# Designing a nanobody against ribosomal protein uL29

Our target was bacterial uL29, a small protein of the large ribosomal subunit. The site was a mostly helical surface, where hydrophobic side chains lay among lysines and glutamates.

The target sequence: MAFTKKVKQVYQNMTIEELKKELDKLTKEYISMNIQKSVKAPDNPMKIRNTRRLIALIKTLIREKELGIRK

The starting nanobody: QVQLVQSGGGLVQAGGSLRLSCAASVRISSIFVLGWYRQAPGKQRELVADIFMSDYTRYADSGKGRFTISRDNAKNTVYLQMNRLKPEDTAVYYCHAISIVDPDDEAWGQGTQVTVSS

Modelled complex:
């Protein structure tokens, strides 16, 4: 669980604007990886899965900050 | 598995400049955060600066205004430019990365000594 705890700590200190920038970049990467996957078997399926997990985490953090919930 | 190879440290007079380099074994576009930490004798390792996939940067107060983190995707390298160095900047500096490919296995560089004499 070291990844989730460390990543959360780093991102929890970001503003909503900063988190939205990271989300946009990761979403573009995720879309690109899925396009490659439909043409050719992926070299590293863990990259695709972990990118999806990171996107989900950032979306949750943005939503919590928008609702005024403390981190 | 990400490997990080550092260079660029050394001895410098107060007021001088150094640039630290950190080359990665994987494309740095696969690394969601890259950063520099430092550890002075008898102190805990502390964040100096990091840079994210969006090119967002953060700086610790101790180096803000004097240090600049940047990356060159073509050279697969991240840099820490340190200006107006002070004796209190004396420490071993470590490059650090967390990769999307293996996020559970954080990567650390070998460390480089920076010594600032008065």

Numbering ran sequentially along each chain, without an antibody scheme. Structures and binding changes alike were computed, not measured, and reflected how a model judged each variant's interface. Each design was built on, and compared with, the best one so far, which we call the parent sequence.

## 1. S29R/S30Q

We began in CDR1 with S29R/S30Q. The binder's S29 only grazed target E29, while S30 hydrogen-bonded to target K47.

Predicted affinity was essentially unchanged, and the parent sequence stayed. R29 made a backbone hydrogen bond to K47 but brought a like charge near it, and Q30 found no steady partner. With other contacts shifting too, gains and losses probably cancelled.

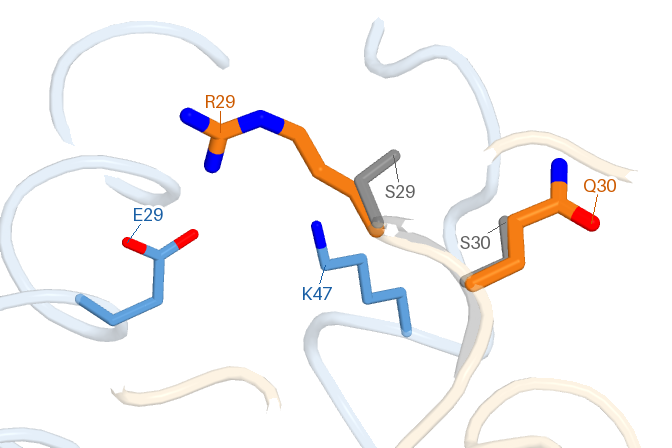
S29R/S30Q near target E29 and K47, with the old binder overlaid on the new pose: old side chains gray, new ones orange, target residues blue. Each close-up shows one of several predicted models, with close polar atoms joined by dashes; the text counts only contacts that most of the models share.

## 2. F52K/S54K/P103W

Next came F52K/S54K/P103W. In CDR2, F52 lay against target V10, Y11, M14 and E22, and S54 touched K21 and hydrogen-bonded to E22. In CDR3, P103 met target F3 and N50.

The calculation disfavored this design, and it was dropped. The model could not place it reliably, so its contacts were unknown. Burying a lysine where a ring had covered hydrophobic residues was one plausible cost.

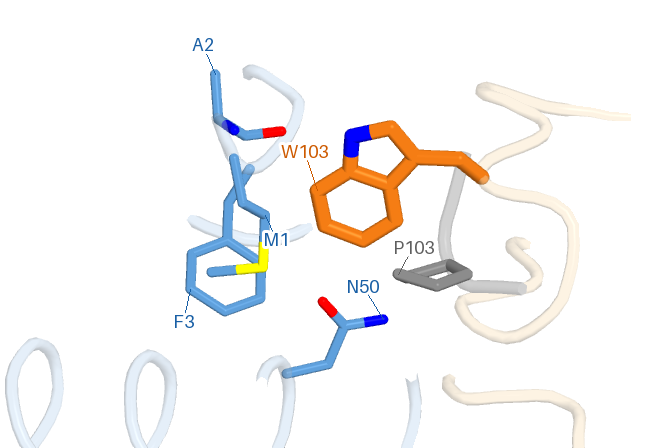
P103W with target M1, A2, F3 and N50.

## 3. S54H/I100W

S54H/I100W enlarged two side chains. S54 bonded to target E22, and I100 in CDR3 rested against target K47, N50 and T51, with a backbone hydrogen bond to N50.

Predicted affinity decreased, so we kept the parent sequence. No dependable binding mode emerged. Either ring may have been too bulky for a closely fitted position.

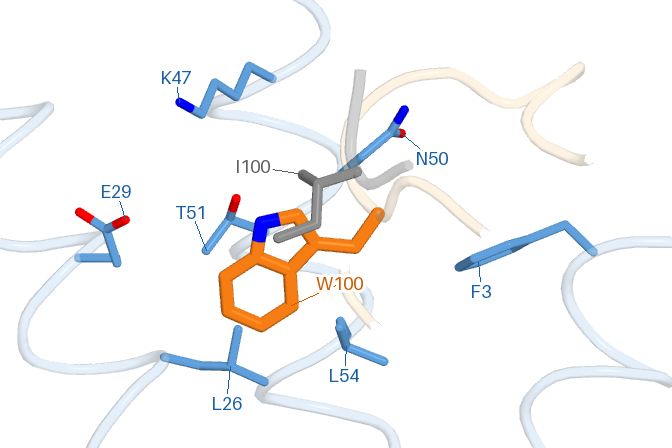
I100W, overlaid on the parent's pose, with target K47, N50, T51 and L54.

## 4. M53I/D104L

In M53I/D104L, the CDR2 methionine had contacted target K25 and L26, with a backbone hydrogen bond to K25. D104 in CDR3 had only brushed target F3.

This pair was favored by the calculation and became the parent sequence. I53 kept the packing without the hydrogen bond, and L104 reached target A2. The binder's R71 no longer sat near the like charge of K25, though contacts with target V7 and T51 were lost. A stiffer side chain at 53 or a nonpolar one at 104 could have helped.

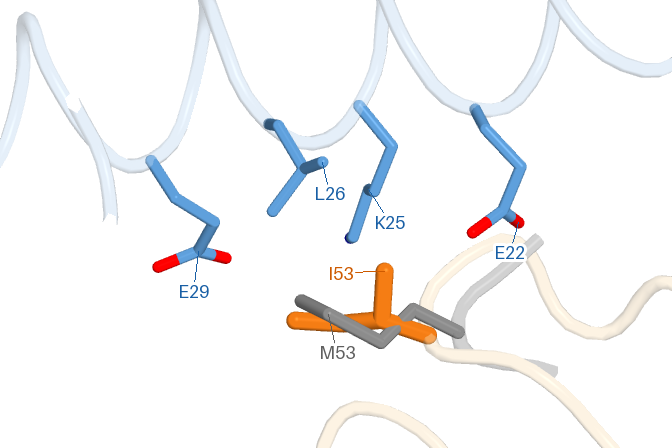
M53I with target E22, K25, L26 and E29.

## 5. F32Y/D102G

We turned to F32Y/D102G. F32 in CDR1 leaned on target Y11, whereas D102 in CDR3 had no lasting contact.

Predicted affinity decreased sharply, and neither substitution was kept. The binder's position became uncertain. The added hydroxyl may have suited its nonpolar surroundings poorly, or glycine may have loosened the loop.

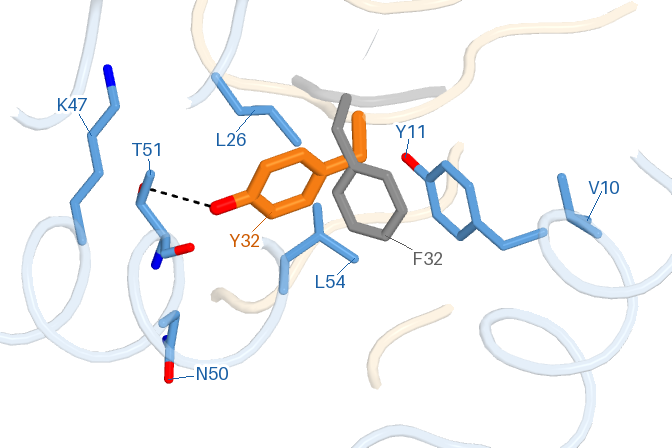
F32Y among target V10, Y11, L26 and L54.

## 6. F32A/F52I

F32A/F52I removed two aromatic rings. Both had touched target Y11, and F52 also covered V10, M14 and E22.

The design was disfavored by the calculation and set aside. Without a trustworthy structure, we could only infer that the smaller side chains left this hydrophobic patch underfilled.

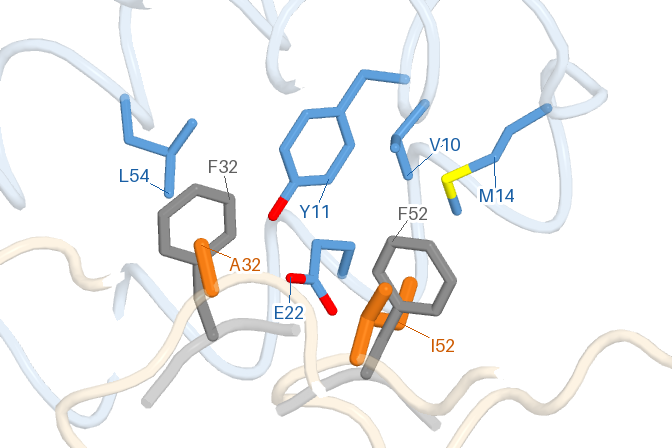
F32A/F52I with target V10, Y11, M14, E22 and L54.

## 7. F32Y/S54D

Tyrosine returned in F32Y/S54D. F32 contacted target Y11, and S54 held target E22 through both side chain and backbone.

Here the calculation strongly disfavored the variant, leaving the parent sequence in place. Its pose was unresolved. Aspartate would have faced a glutamate, suggesting repulsion, but F32Y had also appeared in design 5 and could have shared the cost.

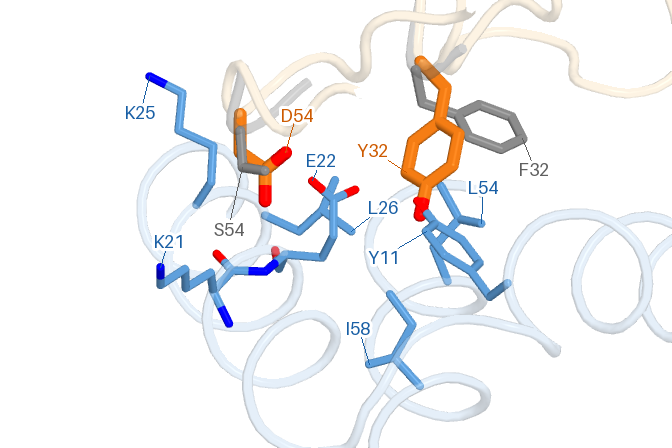
F32Y/S54D, overlaid on the parent's pose, with target Y11, K21, E22, K25 and L26.

## 8. F52N/I98D

F52N/I98D made two nonpolar positions polar. F52 sat on the target patch around Y11 and M14, while I98 in CDR3 lightly touched target K6 and V10.

A large decrease in predicted affinity followed, and the pair was discarded. The model settled on no clear arrangement. Asparagine probably could not replace the ring's hydrophobic surface, and any attraction between D98 and K6 did not compensate.

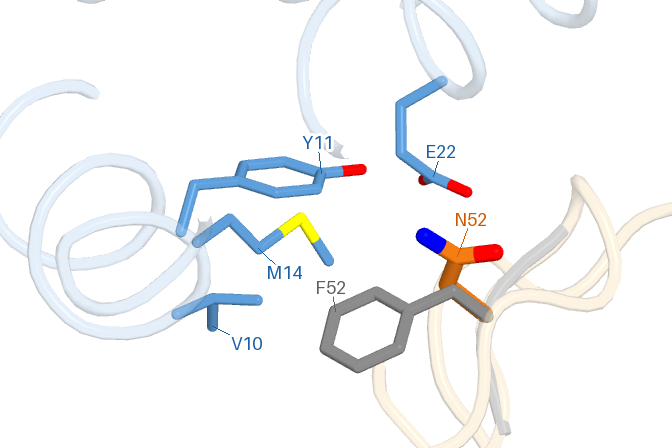
F52N, overlaid on the parent's pose, with target V10, Y11, M14 and E22.

## 9. F52Q/Y56E/I98K

F52Q/Y56E/I98K changed those same positions, along with Y56 in CDR2. That tyrosine lay against target M14 and E18 and hydrogen-bonded to E18.

This combination was heavily disfavored by the calculation and went no further. No reliable contacts could be read. Besides losing the ring at 52, it risked putting like charges together: E56 by target E18, and K98 by target K6.

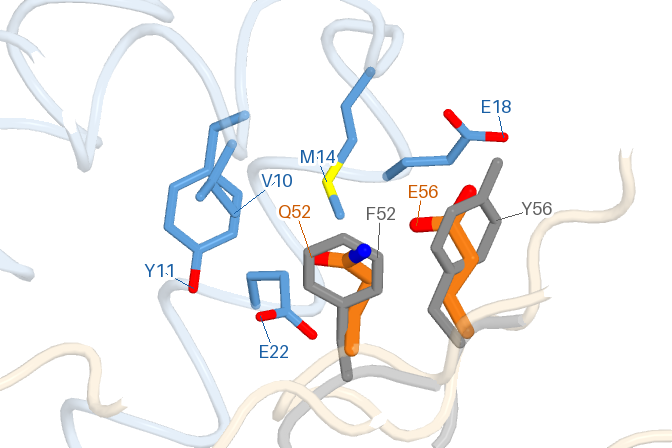
F52Q/Y56E, overlaid on the parent's pose, with target V10, Y11, M14, E18 and E22.

## 10. I53K/S54R

I53K/S54R put positive charges into CDR2. I53 had rested on target K25 and L26, and S54 had bonded to target E22.

Predicted affinity went down, and the parent sequence stood. The docking was ambiguous. Although arginine can pair with glutamate, it may not have fitted serine's space, and K53 would have neighbored the positive K25.

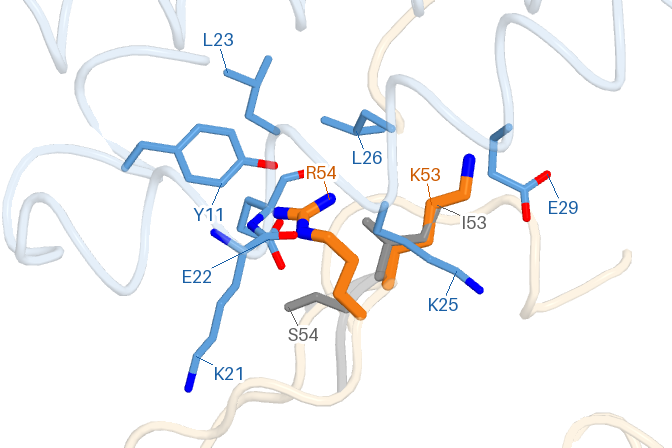
I53K/S54R, overlaid on the parent's pose, with target K21, E22, K25 and L26.

## 11. S54D/I100D

S54D/I100D introduced two acids. S54 was paired with target E22, and I100 now lay against target K47, N50 and L54, its backbone bonded to N50.

The calculation disfavored this by a wide margin, so it was left behind. Again the pose was uncertain. D54 may have repelled E22, while D100, even near a lysine, would have given up nonpolar packing.

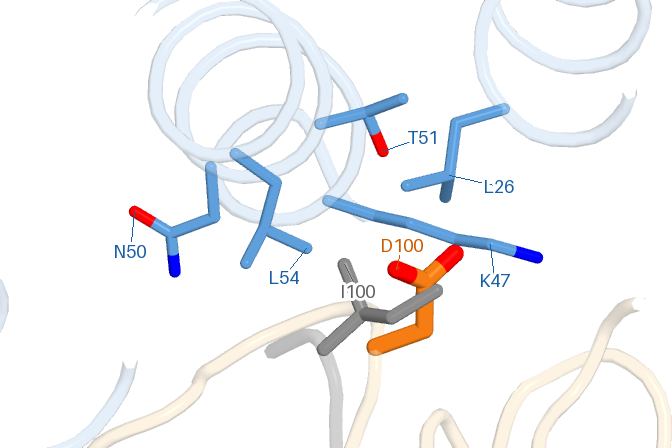
I100D, overlaid on the parent's pose, with target K47, N50, T51 and L54.

## 12. Y56I/V101S

Then came Y56I/V101S. Y56 contacted target M14 and hydrogen-bonded to E18. V101 in CDR3 touched target N44 and K47, with a backbone hydrogen bond to N50.

Predicted affinity increased greatly, giving us a new parent sequence. I56 lost the bond to E18 but nestled against M14, E18 and K21. S101 kept the N50 bond and added one to N44. Closer packing at 56 and a polar partner for N44 were both plausible reasons, and the design could not separate them.

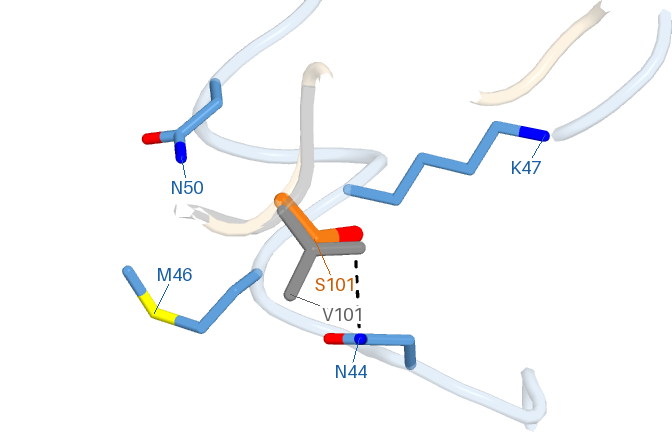
V101S with target N44, M46, K47 and N50.

## 13. F52W/L104G

F52W/L104G enlarged one side chain and removed another. F52 still covered target V10, Y11, M14 and E22, and L104 contacted target A2 and K6.

The variant was strongly disfavored by the calculation and was not retained. Its placement was unreliable. Tryptophan may have crowded the patch, while glycine had no side chain to offer A2 and K6.

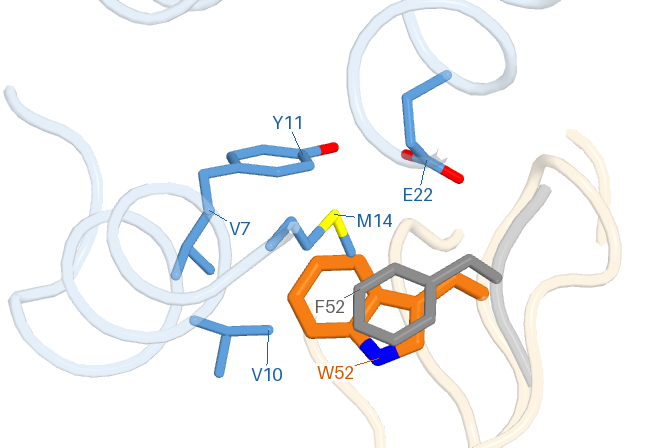
F52W with target V7, V10, Y11, M14 and E22.

## 14. S54N/L104F

In S54N/L104F, the serine had been tucked against target K21, E22 and K25, hydrogen-bonded to E22. The leucine had met target A2 and K6.

Predicted affinity decreased steeply, and we stayed with the parent sequence. No convincing complex was modelled. Even a neutral hydrogen-bond donor may have been too large at 54, though the ring at 104 could also have contributed.

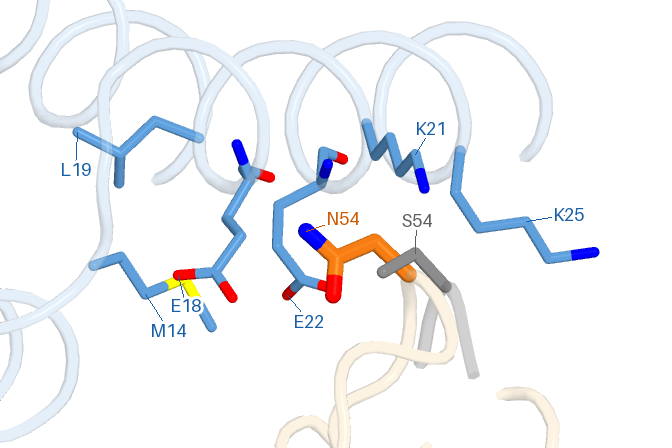
S54N, overlaid on the parent's pose, with target E18, K21, E22 and K25.

## 15. I53L/I100L/L104R

I53L/I100L/L104R altered three aliphatic residues. I53 touched target K25 and L26, I100 met K47, N50 and T51, and L104 reached A2 and K6.

The calculation disfavored the set, and none was carried forward. L53 gained a backbone bond to target E22 but left K25. L100 kept its backbone bond to N50 but packed only against T51, and R104 merely skimmed the target's N-terminus. Elsewhere, a few contacts formed, but F52 lost target Y11, I56 lost M14 and S101 lost N50. Changed side-chain shapes may have loosened the fit.

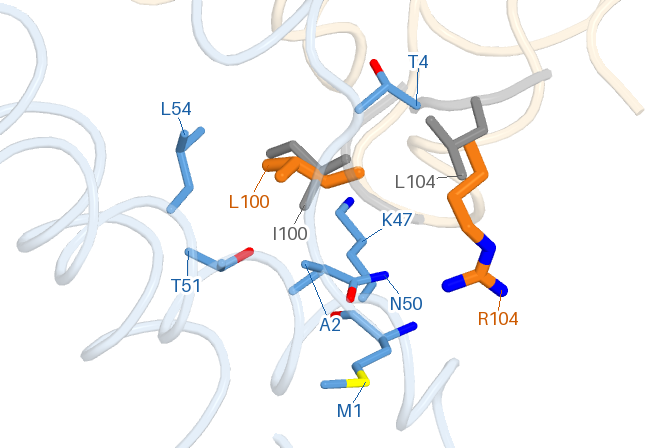
I100L/L104R with target M1, A2, T4, K47, N50 and T51.

## 16. F52W/I100L

F52W/I100L combined substitutions we had seen apart. F52 occupied the patch around target Y11, and I100 lay along target K47, N50 and T51.

The decrease in predicted affinity was large, so the parent sequence remained. W52 touched the same residues as phenylalanine, and L100 retained only its backbone bond to N50. The binder's S30 lost its packing with K47, and I56 lost M14. The contacts did not fully explain so large a drop, though a bigger ring may have displaced its neighbors.

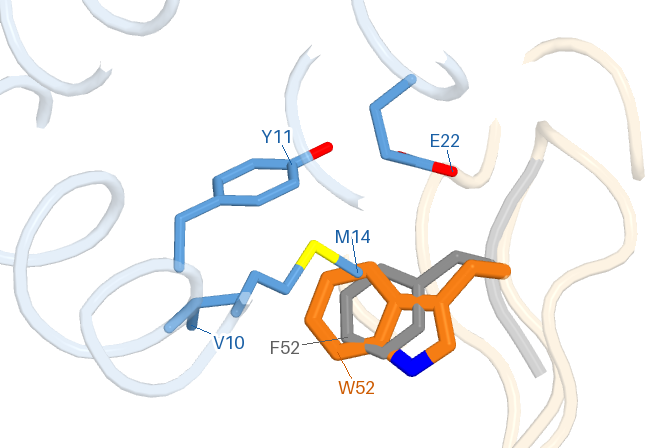
F52W with target V10, Y11, M14 and E22.

## 17. S30D/F32L/P103L

S30D/F32L/P103L spanned CDR1 and CDR3. S30 hydrogen-bonded to target K47, F32 contacted target V10, Y11 and L54, and P103 rested on target F3.

Predicted affinity increased, and all three were kept. D30 formed a salt bridge with K47, to which the binder's S29 added a backbone hydrogen bond. L32 sat against Y11, L26 and L54, while L103 only grazed K6. Charge pairing and a well-fitted leucine were likely contributors, though neither was tested alone.

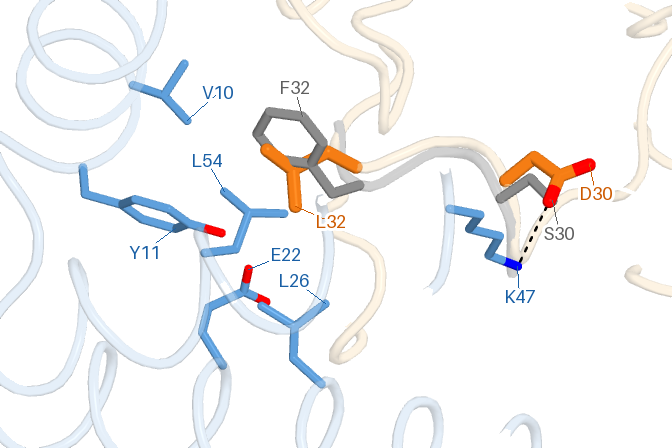
S30D/F32L with target V10, Y11, L26, K47 and L54.

## What this target wanted

Design 17 was the best overall, carrying S30D/F32L/M53I/Y56I/V101S/P103L/D104L. Its interface was confidently modelled, and its predicted affinity was far above that of the starting nanobody.

The final sequence: QVQLVQSGGGLVQAGGSLRLSCAASVRISDILVLGWYRQAPGKQRELVADIFISDITRYADSGKGRFTISRDNAKNTVYLQMNRLKPEDTAVYYCHAISISDLLDEAWGQGTQVTVSS

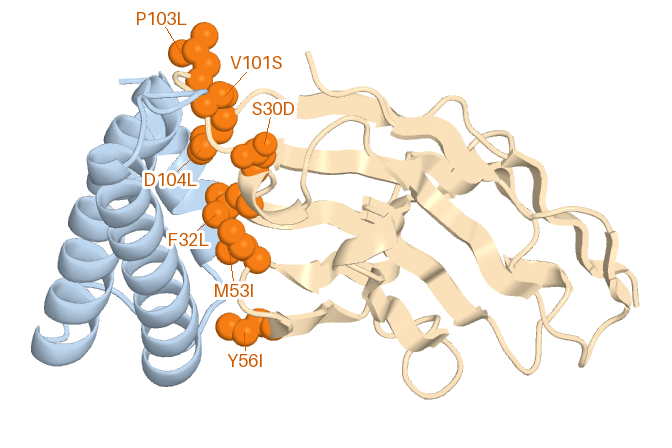
The final complex, with the target pale blue, the binder pale orange and side chains that differ from the start as orange spheres.

The predictions favored a hydrophobic center made of well-fitted side chains. The binder's F52 covered target V10, Y11 and M14, with L32 against Y11, L26 and L54. Isoleucines suited position 53 by target K25 and L26, position 56 by M14, E18 and K21, and position 100 by K47, N50 and L54.

Around that center, they favored a small hydrogen-bonding serine at 54 for target E22, and acids facing the target's lysines: D30 with K47, and E106 with K6, which L104 also touched. S101 arrived with the largest gain, but its bonds were not evident in the final interface.

The predictions argued against replacing F52, S54 or I100, since every design that did so was disfavored, even with conservative choices. The same held for tyrosine or alanine at 32, and for moving away from I53 or L104. Because substitutions always came in groups, these were patterns rather than isolated effects. On that evidence, the calculation favored keeping charge and extra bulk out of the center, and pairing opposite charges at its edge.